The target is a rubrerythrin diiron-binding domain-containing protein from an Aerophobetes bacterium, or possibly one domain of it. Its binding site is mostly helical, a stretch of aliphatic and aromatic side chains with polar and charged residues among them.

Target sequence: MTEKEKLLLALKSALDLEEDFIVKLVPIYQSLVRFSELSEKEKKYVENILSIMESDSVEHKRIVESLIKKIKMEEKDGYQEDAL

Starting binder, a 93-residue minibinder: SDELFEEAVERIFEYGFFYRNLPPEQLRAMFIVLKEMFKQMPAMQPAVYRVLEKYRRRMRERGEDEERRRLVEEVLREVEEIARRRREEEERR

This is the structural model for those sequences.
């Protein structure tokens, strides 16, 4: 196992977790809030935060996907250089 | 739900809490969700306890700020109170 292979596996694992959060957990969390005895103000607060976290997860996926792509291109060239 | 669902929920909470280092406002919202999961999904109570205890332990080990530590300790106390009231209610039946 090379260090690059370990890093790529960890990044893939992170992608899977972000996808599970977006696809599986956010809908469950929204349902829990909808059927709660929380005030409408509290429901709105939590729903807004969930929306922010969902958007962050989508962006985090994009960043991790880009990093995986750069590492794979670096394998051909020998090392990673981050110009972003 | 089954044991695989509980494990998935626990892993995703660990990911969000430990890797993303949620700001206190987002942490508060997630703790509200965990309390509702505890109330509305009794089968998930062990997973909720494990997540909260792991978070509390992590905050003590890393020396995270006191606000986060107080939040998780408050939530643990609240979920224990929910469990205690249900046990008393069941004992009356």
């Amino acid at each position: 196992m090379t260090e690059k292979e370990k890093l790529l596996l960890a990044l893939k694992s992170a992608l899977d977790l972000e996808e599970d959060f977006i696809v599986k957990l956010v809908p469950i969390y929204q349902s829990l809030v909808r059927f709660s005895e929380l005030s409408e103000k509290e429901k709105k607060y939590v729903e807004n935060i969930l929306s922010i976290m969902e958007s962050d997860s989508v962006e985090h996926k994009r960043i991790v996907e880009s990093l995986i792509k750069k590492i794979k291109m670096e394998e051909k060239d020998g090392y990673q250089e981050d110009a972003l | 739900s089954d044991e695989l669902f509980e494990e998935a929920v626990e892993r995703i909470f660990e990911y969000g809490f430990f890797y993303r280092n949620l700001p206190p406002e987002q942490l508060r919202a997630m703790f509200i969700v965990l309390k509702e999961m505890f109330k509305q999904m009794p089968a998930m109570q062990p997973a909720v306890y494990r997540v909260l205890e792991k978070y509390r332990r992590r905050m003590r080990e890393r020396g995270e700020d006191e606000e986060r530590r107080r939040l998780v300790e408050e939530v643990l106390r609240e979920v224990e109170e929910i469990a205690r009231r249900r046990r008393e209610e069941e004992e009356r039946r």

None of these binders has been made or tested, so every structure and binding effect here is a computed prediction.

At the start, the binder's first helix lies against target residues from Leu17 to Tyr29, and its second helix meets target residues from Tyr29 to Met53. Each design makes one or more substitutions in the running best, which is initially the starting binder.

## Design 1: position 36

Keep or toss p.Glu36Tyr, binding-wise? Toss; predicted binding worsens sharply. Binder Glu36 rests against Ser36 in a target loop, and with tyrosine there the binder can no longer be placed reliably. A rigid aromatic ring may fit beside this loop less easily than a flexible, charged side chain.

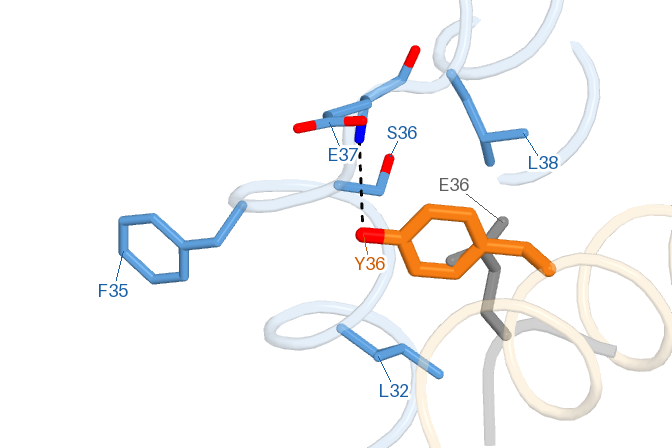
The p.Glu36Tyr substitution, with the old side chain in gray, the new one in orange, and target Leu32, Phe35, Ser36, Glu37 and Leu38 in blue. Each close-up shows one of several predicted models, with close polar atoms joined by dashes; the text counts only contacts that most of the models share.

## Design 2: position 13

How would binding shift if the binder took on p.Phe13Met? It is predicted to strengthen, and this design becomes the running best. Binder Phe13 lies against target Tyr29, whereas methionine meets target Leu25. Binder Arg20 also gains a hydrogen bond to the backbone of target Met53. Methionine is hydrophobic but more flexible than phenylalanine, which may let the first helix settle more comfortably.

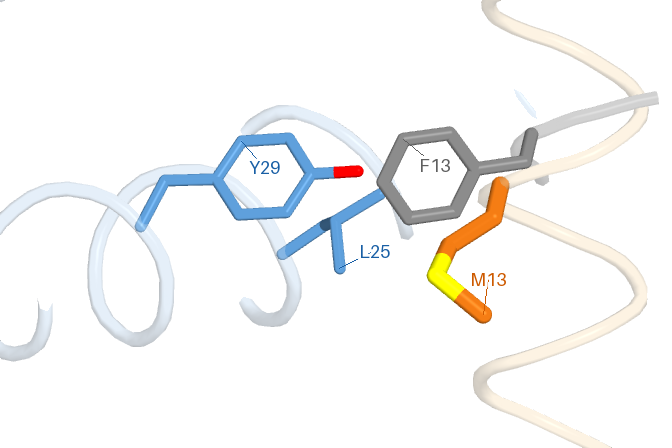
The p.Phe13Met substitution beside target Leu25 and Tyr29.

## Design 3: positions 32, 36 and 40

Is the variant with p.Ile32Ser, p.Glu36Val and p.Gln40Asn worse at binding than the running best? Yes, it is predicted to be far worse. In the running best, binder Ile32 touches target Leu38 and Val46, binder Glu36 meets target Ser36, and binder Gln40 hydrogen-bonds to the backbone of target Leu32. The variant yields no trustworthy complex. Its shorter side chains may fail to reach these partners, but the blame cannot be assigned to any one.

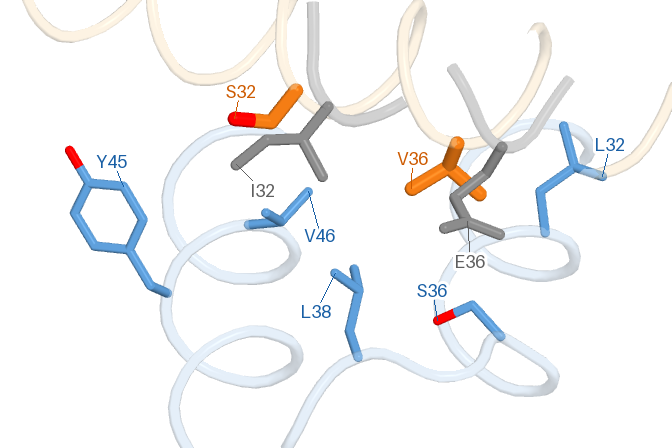
The p.Glu36Val and p.Ile32Ser substitutions with target Leu32, Ser36, Leu38, Tyr45 and Val46.

## Design 4: position 29

Does p.Ala29Ile reduce the binder's affinity for the target? Yes, computed affinity falls steeply. The methyl group of binder Ala29 sits against target Tyr45 and Ile49, while the isoleucine variant finds no dependable binding position. Although these neighbors are hydrophobic, they probably leave too little room for a branched side chain.

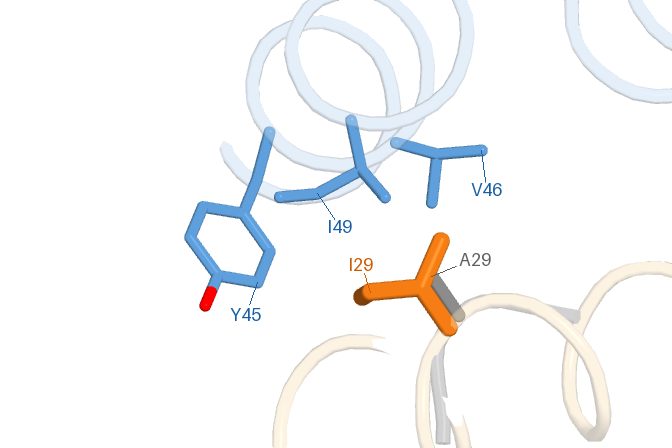
The p.Ala29Ile substitution beside target Tyr45, Val46 and Ile49.

## Design 5: positions 13, 27 and 65

Keep or toss p.Met13Ala, p.Leu27Val and p.Asp65Ser together? Toss; modelled binding is much weaker. Alanine gives up binder Met13's contact with target Leu25, while binder positions 27 and 65 have no lasting target contact before or after. Binder Met30 also leaves target Leu50, and hydrogen bonds to target Met53 and Tyr45 disappear. Shortening residue 13 is a plausible cause, though the other substitutions could act through the binder's fold.

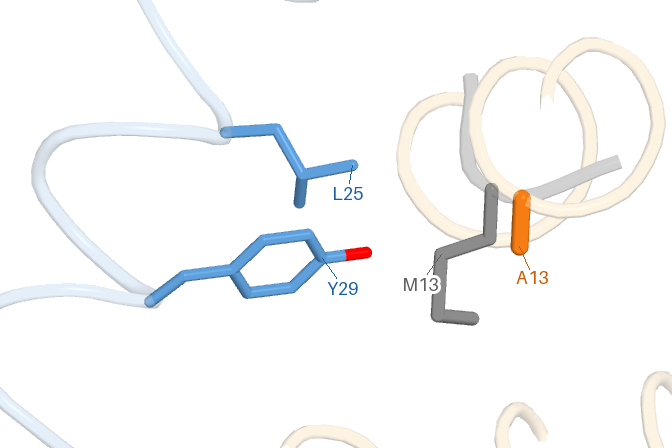
The p.Met13Ala substitution with target Leu25 and Tyr29.

## Design 6: position 29

How would binding shift with p.Ala29Tyr? It is expected to weaken greatly. Binder Ala29 fits against target Tyr45 and Ile49, and replacing it with tyrosine leaves the binder's placement uncertain. As with isoleucine, the likely trouble is bulk where the helices approach closely.

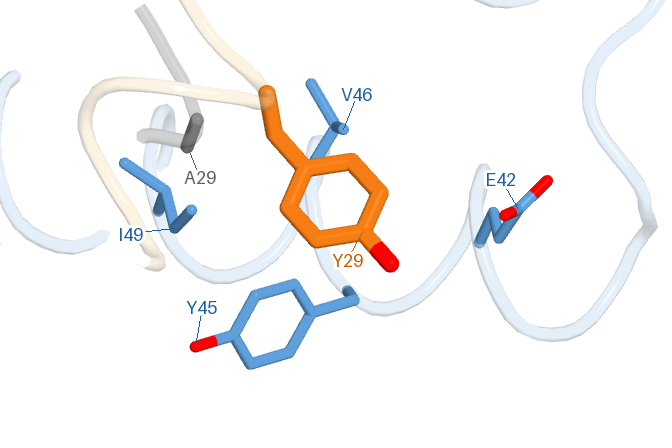
The p.Ala29Tyr substitution near target Glu42, Tyr45, Val46 and Ile49.

## Design 7: positions 12, 24 and 25

Is the variant with p.Ile12Val, p.Pro24Phe and p.Glu25Asp worse at binding than the running best? No, it is predicted to be better, and all three substitutions carry forward. Binder Val12 keeps isoleucine's contacts with target Asp20, Phe21 and Leu25. Binder Asp25 retains a backbone hydrogen bond to target Tyr45 but loses glutamate's packing there, and neither residue at binder position 24 steadily touches the target. Binder Leu22 also parts from target Met53. These contacts do not explain the gain, and no single substitution can take the credit.

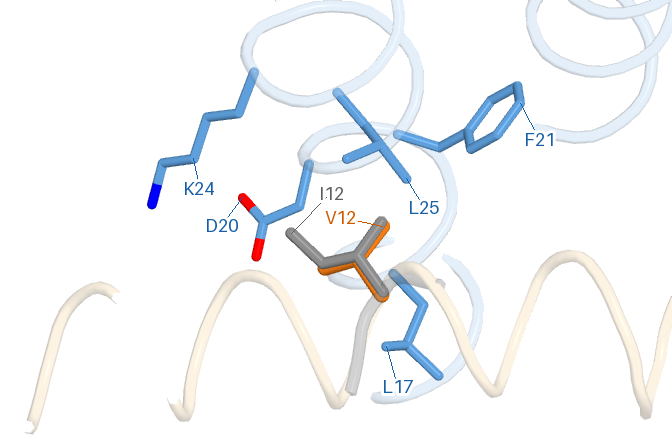
The p.Ile12Val substitution among target Leu17, Asp20, Phe21, Lys24 and Leu25.

## Design 8: positions 9, 11 and 25

Do p.Val9Tyr, p.Arg11Ile and p.Asp25Trp reduce affinity? Yes, predicted affinity drops a long way. Binder Val9 only grazes target Leu25 and Ile28, whereas tyrosine presses against them and target Lys24. Binder residue 11 still just brushes target Leu17, and residue 25 keeps its backbone hydrogen bond to target Tyr45. Binder Leu22 regains target Met53, but binder Met13 loses target Leu25. Crowding by the new rings or the removal of charges may be responsible, but the effects cannot be separated.

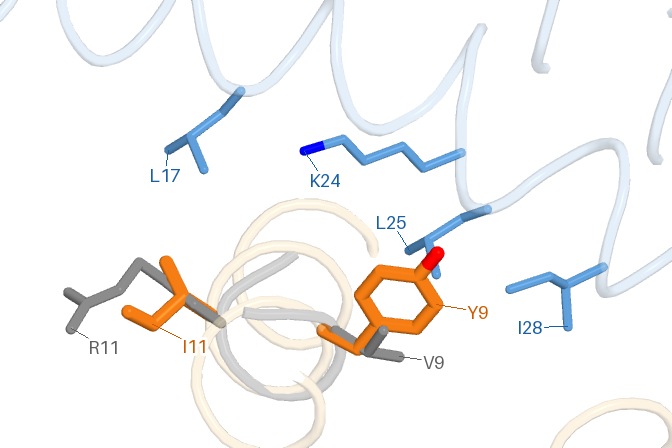
The p.Val9Tyr and p.Arg11Ile substitutions with target Leu17, Lys24, Leu25 and Ile28.

## Design 9: position 33

Keep or toss p.Val33Phe, binding-wise? Toss; computed binding worsens. Binder Val33 touches target Tyr29, and phenylalanine extends that reach to target Val33, Val46 and Leu50. However, binder Met30 loses target Leu50, and binder Asp25 loses its backbone hydrogen bond to target Tyr45. The ring seems to win its contacts by displacing others.

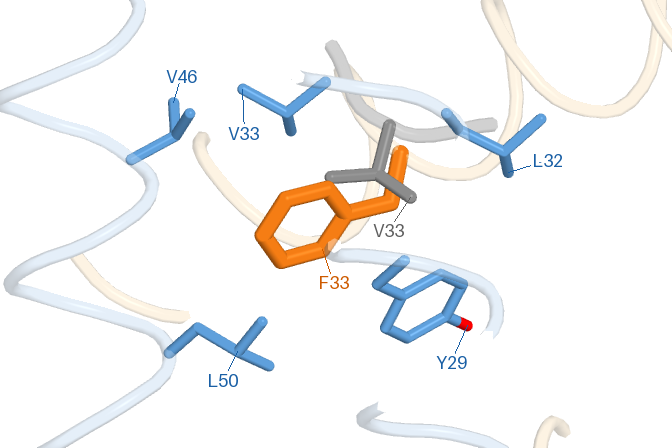
The p.Val33Phe substitution among target Tyr29, Leu32, Val33, Val46 and Leu50.

## Design 10: position 16

How would binding shift if the binder took on p.Gly16Phe? It is predicted to strengthen, making this the running best. Binder Gly16 has no stable target contact, while phenylalanine reaches target Phe21 and Met53, probably filling a hydrophobic gap. Binder Phe5, Val9 and Val12 gain contacts with target Ile28, Leu25 and Leu17, respectively. The gain comes even though binder Met13 leaves target Leu25 and binder Arg20 loses its hydrogen bonds to target Met53 and Ser57.

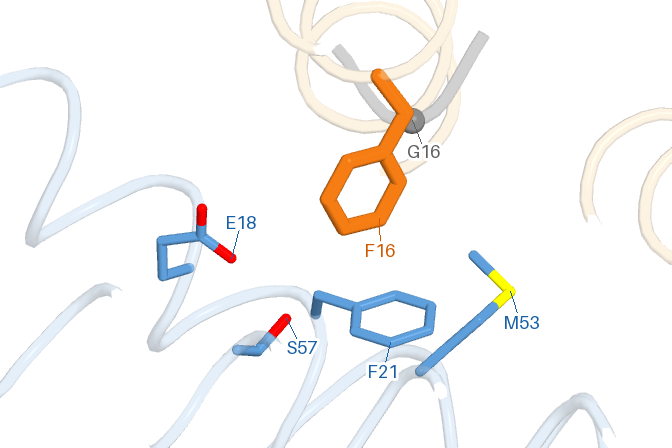
The p.Gly16Phe substitution with target Glu18, Phe21, Met53 and Ser57.

## Design 11: position 29

Is the p.Ala29Phe variant worse at binding than the running best? Yes, far worse in the prediction. Binder Ala29 now touches only target Ile49, and phenylalanine adds target Tyr45 and Val46. Meanwhile, binder Gln26 loses target Ile49 and binder Met30 loses target Leu50, suggesting that the ring wedges the helices apart.

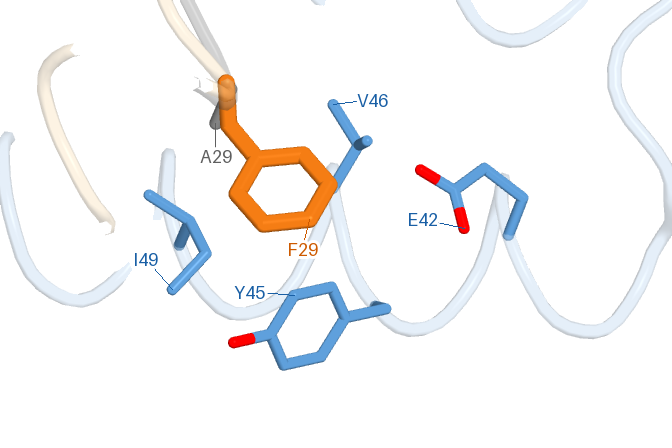
The p.Ala29Phe substitution near target Glu42, Tyr45, Val46 and Ile49.

## Design 12: position 12

Does p.Val12Leu reduce the binder's affinity? Yes, modelled affinity decreases, so valine stays. Leucine keeps valine's contacts with target Leu17, Phe21 and Leu25 and adds target Asp20, while binder Phe16 slips off target Met53. The longer side chain may push the first helix out of its preferred position.

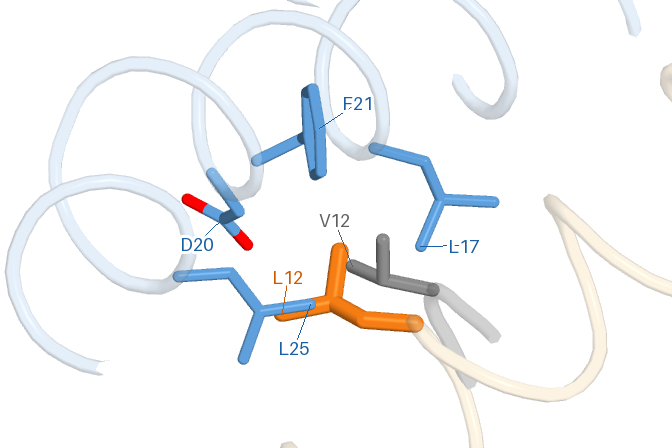
The p.Val12Leu substitution beside target Leu17, Asp20, Phe21 and Leu25.

## Design 13: positions 16, 33 and 40

Keep or toss the combination of p.Phe16Leu, p.Val33Phe and p.Gln40Asp? Toss; predicted binding is far weaker. No reliable complex emerges to compare with the running best, where binder Phe16 meets target Phe21 and Met53, binder Val33 meets target Tyr29, and binder Gln40 bonds to the backbone of target Leu32. Phenylalanine at position 33 is already unfavorable alone. Aspartate may add to the cost, since it is shorter than glutamine and normally cannot donate a side-chain hydrogen bond.

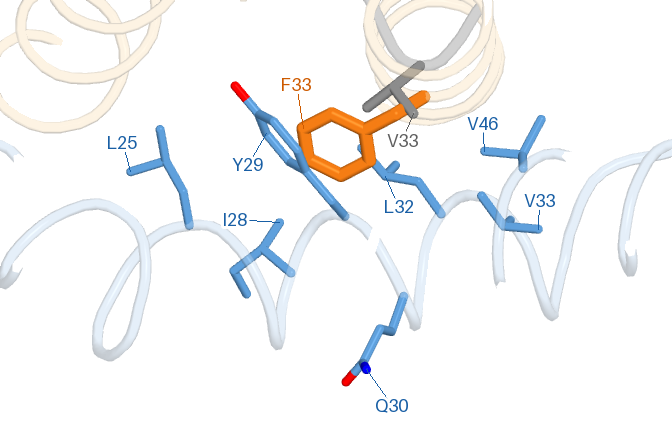
The p.Val33Phe substitution, with the variant laid onto the earlier design's pose, near target residues including Tyr29, Leu32, Val33 and Val46.

## Design 14: position 16

How would binding shift with p.Phe16Leu alone? It is expected to stay about the same, and the running best keeps phenylalanine. Leucine holds on to target Phe21 but not target Met53, so covering Phe21 may be what matters most here. This also suggests that the other substitutions account for the loss in the previous design.

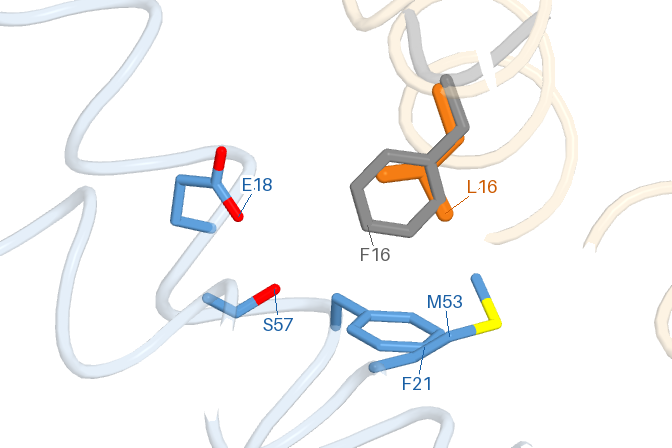
The p.Phe16Leu substitution with target Glu18, Phe21, Met53 and Ser57.

## Design 15: position 29

Is p.Ala29Tyr, made in the present running best, worse for binding? Yes, it is predicted to be much worse. This time the complex can be modelled: tyrosine keeps alanine's contact with target Ile49 and reaches target Val46, which binder Ile32 loses. A large residue here again appears to crowd out a neighbor.

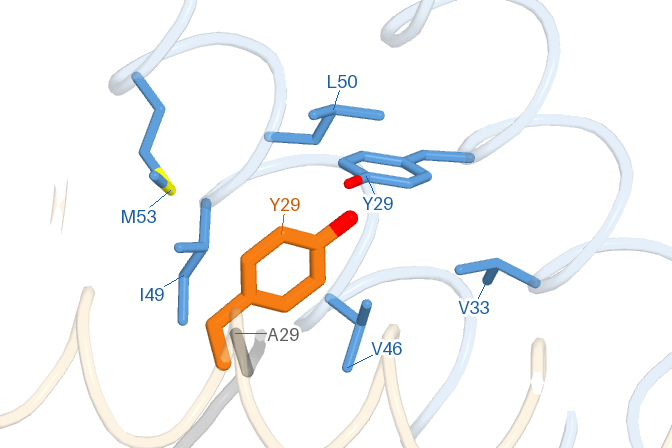
The p.Ala29Tyr substitution among target Tyr29, Val33, Val46, Ile49, Leu50 and Met53.

## Design 16: position 25

Does p.Asp25Glu reduce affinity? No, computed affinity is about steady, and aspartate stays. Binder Asp25 now only skims target Tyr45 and Ile49, whereas glutamate hydrogen-bonds to Tyr45 through both backbone and side chain. These bonds bring no clear benefit, perhaps because water competes for them. Since this restores the starting residue, it hints that the gain in design 7 owes more to position 12 or 24.

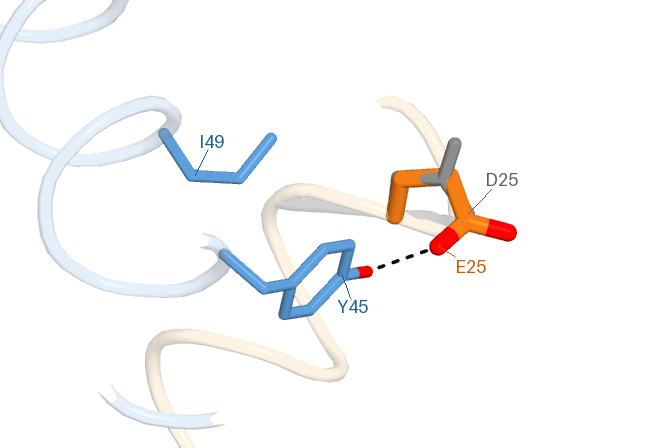
The p.Asp25Glu substitution beside target Tyr45 and Ile49.

## The overall best

Design 10 is the overall best, carrying p.Ile12Val, p.Phe13Met, p.Gly16Phe, p.Pro24Phe and p.Glu25Asp. It is predicted to bind far better than the starting binder, and its interface is modelled with confidence.

Final sequence: SDELFEEAVERVMEYFFFYRNLPFDQLRAMFIVLKEMFKQMPAMQPAVYRVLEKYRRRMRERGEDEERRRLVEEVLREVEEIARRRREEEERR

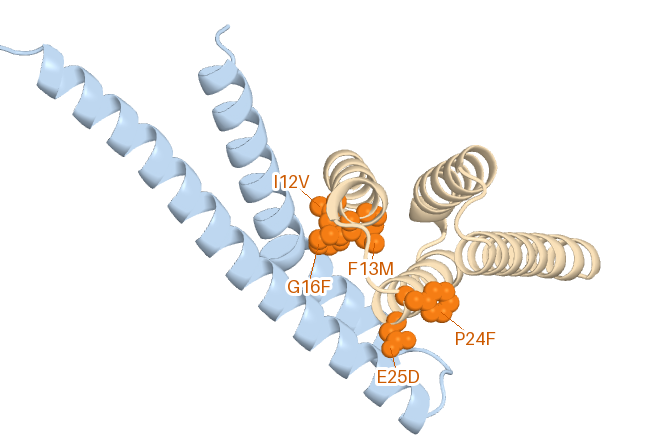
The whole final complex, with the target in pale blue, the binder in pale orange, and side chains that differ from the start as orange spheres.

## What this target wants

The predictions favor closely fitted hydrophobic side chains along both binding helices. On the binder's first helix, that means valine rather than leucine at position 12, flexible methionine at 13, which ends up against target Tyr29, and phenylalanine or leucine at 16 to cover target Phe21. Binder Tyr15 hydrogen-bonds to target Glu18 and binder Arg20 forms a salt bridge with it, though neither position is varied.

On the binder's second helix, the predictions favor small alanine at 29 against target Ile49 and compact valine at 33 against target Tyr29. Binder Met30 spans target Tyr29, Leu50 and Met53, and loss of its Leu50 contact recurs in designs predicted to be weaker. Hydrophobic Ile32 and the long, polar Glu36 and Gln40 of the binder also look worth keeping, although positions 32 and 40 are changed only in combinations. Position 25 accepts either aspartate or glutamate.

The predictions argue most consistently against bulk at binder position 29, and also against phenylalanine at 33 and tyrosine at 36. A larger side chain seems to help where it fills an empty space, and to hurt where it displaces neighbors that already fit.